A glutamate in a surface loop marks this site, where the starting antibody reaches it from both CDR-H1 and CDR-H3. It belongs to a putative TetR-family transcriptional regulator from Gammaproteobacteria.

Target sequence: MRDAEQTRQKILEISADEIHKHGFTATSLSAILQRCKVSKGALYHHFPNKMELGYAVFEEIYTPMFLALWQPAVEVDDPIAGLSEFFKLMSTESSCEEVVCGCPLNNLCQEMSAIDEGFRLRILNMQQQLNQLIAINLQRVSAQLRPDIDFSQVAYFIVASFHGSSSLSKSSQNKELFSKVINELCQYIANLRNG

Starting antibody Fv: VH: EVKLLESGGGLVKPGGSLKLSCTASGIGSTASYVSWVRQIPEKRLEWVASIMVFGYASYPDSVAGRFTISRDNVRNILYLQMSSLRSEDTALYYCARSRTLDYWGQGTLVTVSS VL: DIVMTQAAFSNPVTLGTSASISCRSTKSLRLFYWIDNLYWYLQKPGQSPQLLIYQVSRRFSGVPNRFSSSGSGTDFTLRISRVEAEDVGVYYCAQDLFWPRTFGGGTKLEIK

Every structure and binding change here is a computed prediction, unconfirmed by measurement. Antibody residues carry H: or L: for the heavy or light chain, numbered sequentially along each, and unprefixed residues are the target's. Each candidate is compared with the baseline, the best design so far.

## Glutamate in CDR-H1

H:Tyr33 only grazes Gln71 and that loop glutamate, Glu75. Would H:Y33E impair recognition of the target?

No, predicted recognition improves greatly, and this becomes the baseline. H:Glu33 hydrogen bonds to Gln71. That bond, replacing a loosely engaged ring, seemingly outweighs the like charge of nearby Glu75.

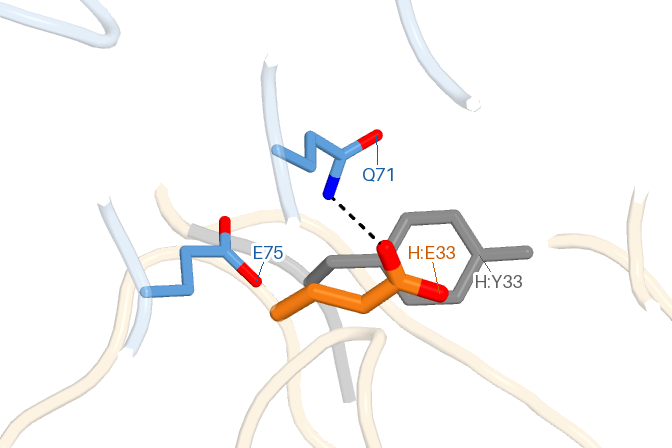
H:Y33E near Gln71 and Glu75, with the old side chain gray, the new one orange and target residues blue. These views use one predicted model apiece and draw its polar contacts as dashes; the text goes by what most predictions agree on, which may be fewer bonds.

## Both CDR3 loops

H:Arg99 lies against Leu67, Ala68, Gln71 and Pro72, hydrogen bonding to Gln71 and, through its backbone, to Glu75. L:Asp96 just brushes Ala68. How would H:R99H + L:D96W change the interaction?

It is predicted to weaken, so the baseline stays. Histidine gives up Leu67 and the Gln71 bond, while tryptophan finds nothing new. H:Ser32 picks up a bond to Gln71, but H:Arg97 loses its salt bridge to Asp77. The lost polar links may matter, though neither edit can be blamed alone.

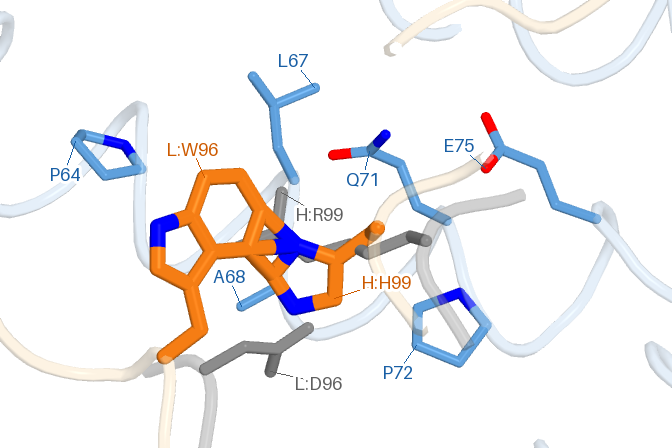
H:R99H + L:D96W with Leu67, Ala68, Gln71, Pro72 and Glu75.

## Both CDR1 loops

H:Ser32 hydrogen bonds to Glu75, and L:Tyr33 rests on Met90, Cys103, Pro104 and Phe162. Is binding stronger or weaker with H:S32F + L:Y33G?

Stronger, by prediction, and both edits are carried forward. H:Phe32 covers Gln71, Gln132, Leu133 and Ile136, and H:Phe54 gains Gln129, while L:Gly33 merely skims Glu98. New heavy-chain packing could repay the lost tyrosine contacts, but the edits' shares cannot be separated.

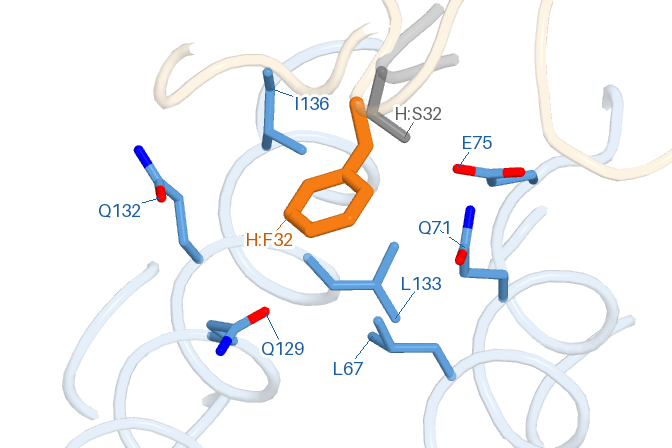
H:S32F with Gln71, Glu75, Gln132, Leu133 and Ile136.

## A pair of leucines

H:Arg99 still bonds to Gln71, while L:Phe32 in CDR-L1 sits against Met65, Phe66 and Pro104. Does H:R99L + L:F32L make a stronger binder than the baseline, or a weaker one?

A weaker one in the model, and it is set aside. H:Leu99 retains the backbone bond to Glu75 but has no polar tip for Gln71, and L:Leu32 no longer reaches Phe66. Either loss could contribute.

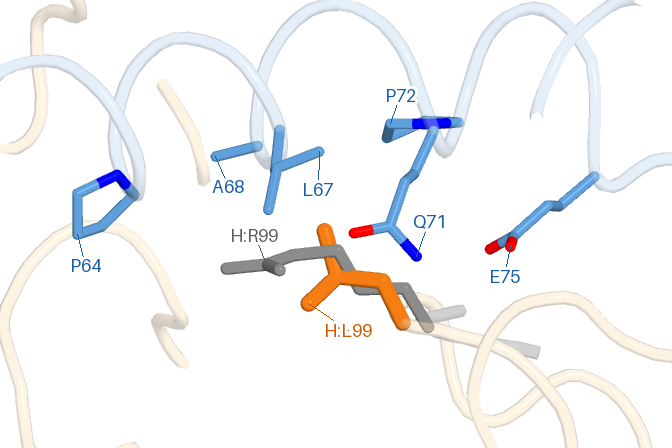
H:R99L with Ala68, Gln71, Pro72 and Glu75.

## Aspartate in CDR-H2

H:Met52 leans on Leu67. How should we rate H:M52D?

Highly beneficial to predicted binding, and it joins the baseline. Yet H:Asp52 makes no lasting target contact. H:Phe32 moves from Gln71 and Leu133 to Glu75 and Arg140, H:Glu33 adds a backbone bond to Glu75, and H:Arg97 is no longer close to the like-charged Arg140. The gain appears indirect, perhaps because a shorter side chain lets neighbouring loops settle differently.

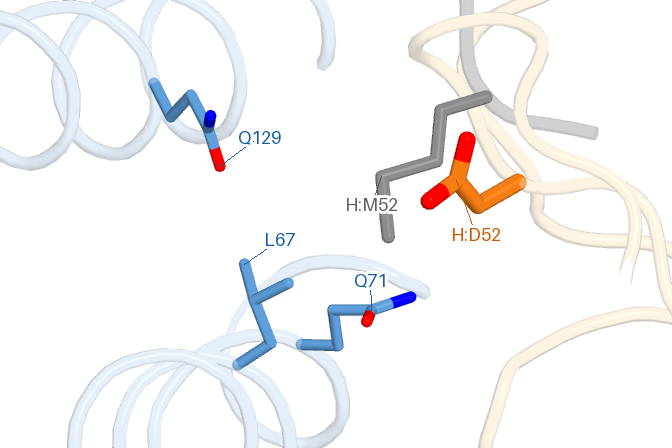
H:M52D with Leu67, Gln71 and Gln129.

## The leucines on this baseline

L:Phe32 now touches His20, Tyr62, Met65, Phe66 and Pro104, and H:Arg99 keeps its Gln71 bond. Is it true that H:R99L + L:F32L would impair recognition here?

True, predicted recognition suffers badly, and the pair is dropped. The Gln71 bond disappears again. L:Leu32 gains Ala16 but leaves Phe66 and Pro104, and L:Leu31 loses Ala68. Leucine may fill this hydrophobic pocket less well than a broad ring.

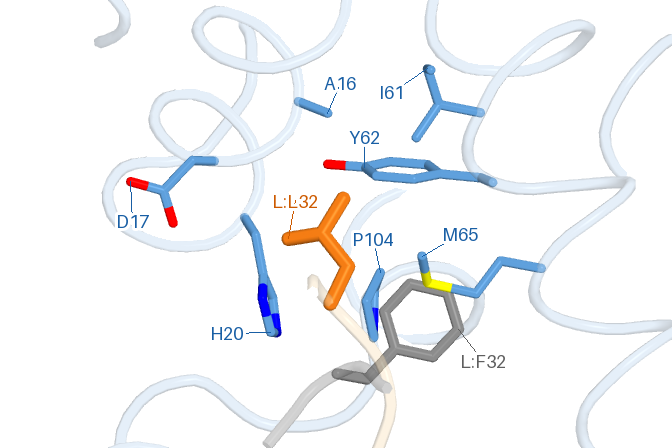
L:F32L with Ala16, His20, Tyr62, Met65 and Pro104.

## Tyrosine in CDR-L1

L:Lys27 forms a salt bridge with Glu13. What would L:K27Y do to the interaction?

Little, the model suggests, so lysine stays. Tyrosine lies against Glu13 instead, and H:Phe32 picks up Val76. The salt bridge may be worth no more than the packing that replaces it.

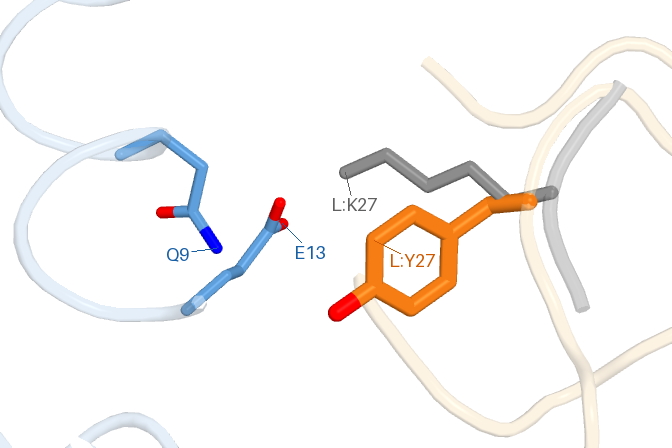
L:K27Y with Gln9 and Glu13.

## An isomer in CDR-L1

L:Ile35 nestles among Leu69, Phe86, Leu89 and Met90. Which word fits binding after L:I35L, stronger or weaker?

Neither, as predicted binding is about equal, and the baseline stands. Leucine meets the same residues, so this greasy patch seems to accept either branching pattern. Added contacts from H:Ser29 to Arg140 and H:Phe32 to Val76 bring no evident benefit.

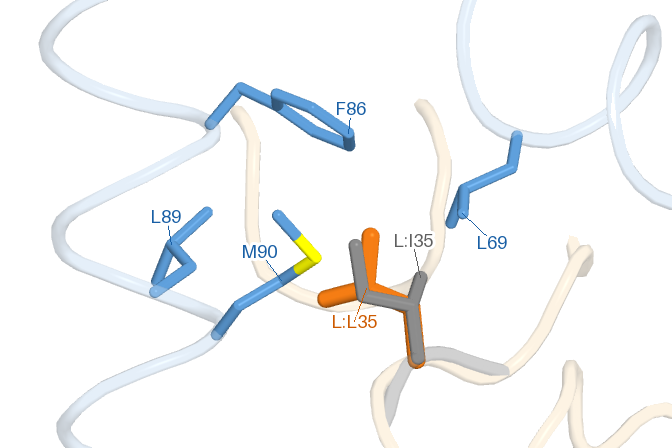
L:I35L among Leu69, Phe86, Leu89 and Met90.

## A single leucine in CDR-H3

H:Arg99 runs along Ala68, Gln71 and Pro72, bonding to Gln71 and Glu75. Is H:R99L alone a stronger or weaker binder than the baseline?

Weaker, according to the prediction, so arginine remains. Leucine preserves the packing and the backbone bond to Glu75, leaving the missing Gln71 bond as the likely cause. The drop is smaller than for the leucine pair on this baseline, implying that L:F32L carries its own cost.

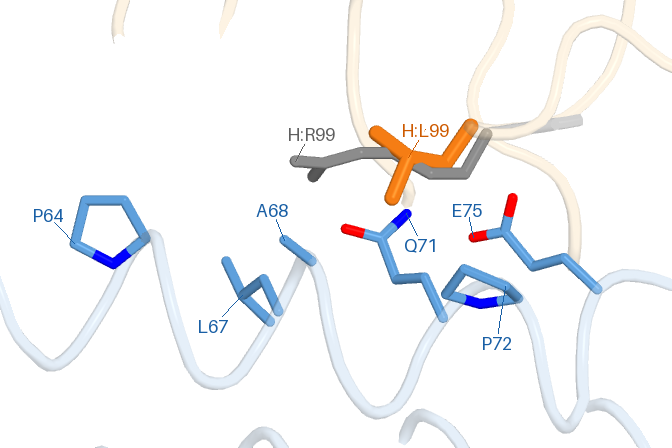
H:R99L beside Ala68, Gln71, Pro72 and Glu75.

## An amide in CDR-L1

L:Asp36 has no stable contact with the target. Does L:D36N help or harm?

It is expected to be neutral, and is not kept. Asparagine also stays clear of the target, so the charge here probably matters little. L:Trp34 loses touch with Gly102 at no apparent cost.

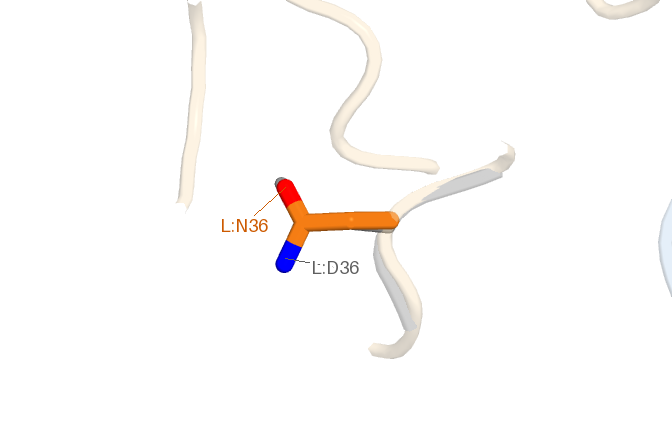
L:D36N, with no target residue near enough to be drawn.

## Methionine in CDR-H2

H:Val53 lightly brushes Glu75 and Leu133. Would recognition suffer with H:V53M?

Yes, it is predicted to suffer severely, and valine stays. Methionine reaches Ile136, but H:Phe32 returns to Gln71 and Leu133, H:Glu33 loses its backbone bond to Glu75, and H:Arg97 again nears Arg140. This reverses the rearrangement seen with H:M52D, suggesting that extra bulk disrupts a favorable loop placement.

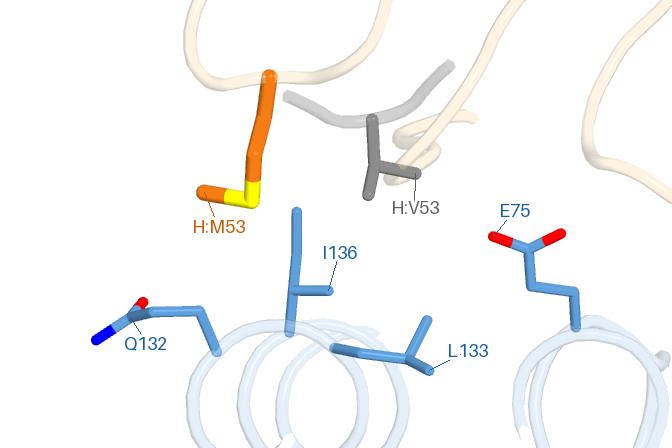
H:V53M with Glu75, Gln132, Leu133 and Ile136.

## Methionine in CDR-H1

H:Phe32 rests against Glu75 and Arg140. How would H:F32M alter the interaction?

Hardly at all in the prediction, leaving the baseline in place. Methionine holds both contacts and adds Val76, while the backbone of H:Ala31 bonds to Asn137. A sizeable nonpolar side chain seems sufficient, aromatic or not.

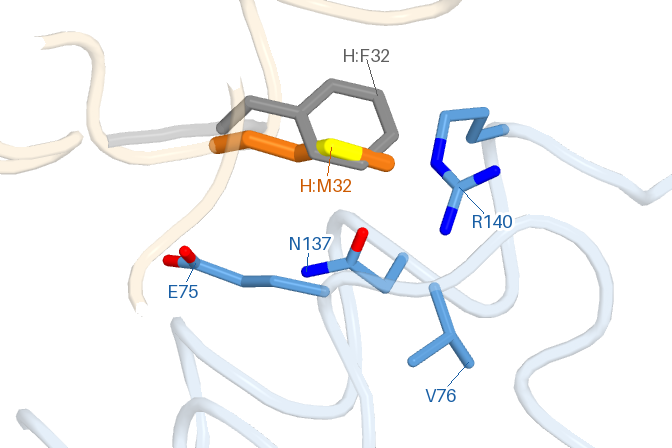
H:F32M with Glu75, Val76, Asn137 and Arg140.

## Serine in CDR-L2

L:Arg58 forms a salt bridge with Glu85, bonds to the backbone of Gly82, and lies along Glu85, Phe86 and Leu89. Does L:R58S strengthen binding or weaken it?

Neither, since computed binding is about level, and arginine is retained. Serine keeps only a faint touch on Leu89. The contacts do not explain why so large a loss is tolerated.

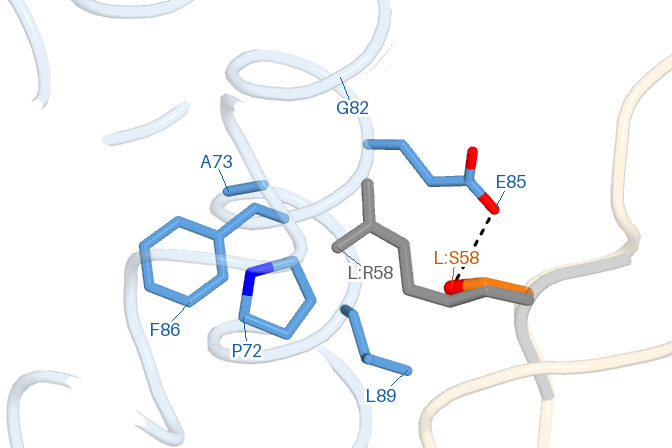
L:R58S with Gly82, Glu85, Phe86 and Leu89.

## Methionine in CDR-L1

L:Phe32 occupies the pocket of His20, Tyr62, Met65, Phe66 and Pro104. Which describes L:F32M, a stronger binder or a weaker one?

Neither, for it is predicted to bind equivalently, and the baseline holds. Methionine gives up His20 and Phe66, and L:Trp34 loses Leu69. Unlike leucine on this baseline, it spans Tyr62, Met65 and Pro104, so reach may count for more than aromaticity.

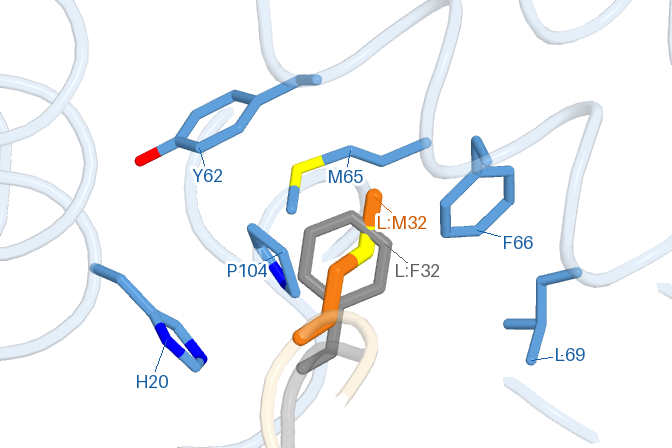
L:F32M with His20, Tyr62, Met65, Phe66 and Pro104.

## What this target wants

The best design carries H:S32F + H:Y33E + H:M52D + L:Y33G. It is predicted to bind far better than the start, with a confidently modelled interface.

Final sequence: VH: EVKLLESGGGLVKPGGSLKLSCTASGIGSTAFEVSWVRQIPEKRLEWVASIDVFGYASYPDSVAGRFTISRDNVRNILYLQMSSLRSEDTALYYCARSRTLDYWGQGTLVTVSS VL: DIVMTQAAFSNPVTLGTSASISCRSTKSLRLFGWIDNLYWYLQKPGQSPQLLIYQVSRRFSGVPNRFSSSGSGTDFTLRISRVEAEDVGVYYCAQDLFWPRTFGGGTKLEIK

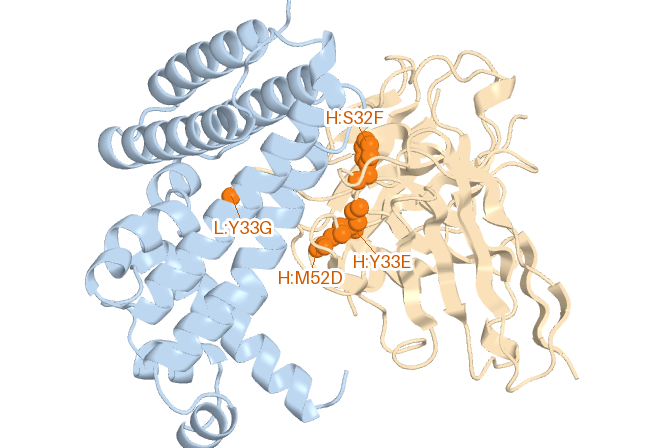
The final complex, with the target pale blue, the binder pale orange and side chains that differ from the start as orange spheres.

Around Gln71 and Glu75, the predictions favor hydrogen bonding: H:Glu33 and H:Arg99 each meet Gln71 with the side chain and Glu75 with the backbone. They also favor a large nonpolar residue at position H:32, with compact H:Asp52 and H:Val53 in CDR-H2. H:Arg97 and H:Tyr103 engage Asp77, though neither was varied.

CDR-L1 supplies much of the hydrophobic contact. The models accept phenylalanine or methionine at L:32 and isoleucine or leucine at L:35, beside the untested L:Leu31 and L:Trp34. The salt bridges from L:Lys27 and L:Arg58 each appear dispensable.

The predictions argue against methionine at H:52 or H:53, removing the Gln71 bond at H:99, and probably leucine at L:32. An added contact is no guarantee of a gain, since an edit's effect on neighbouring loops can apparently outweigh whatever it touches itself.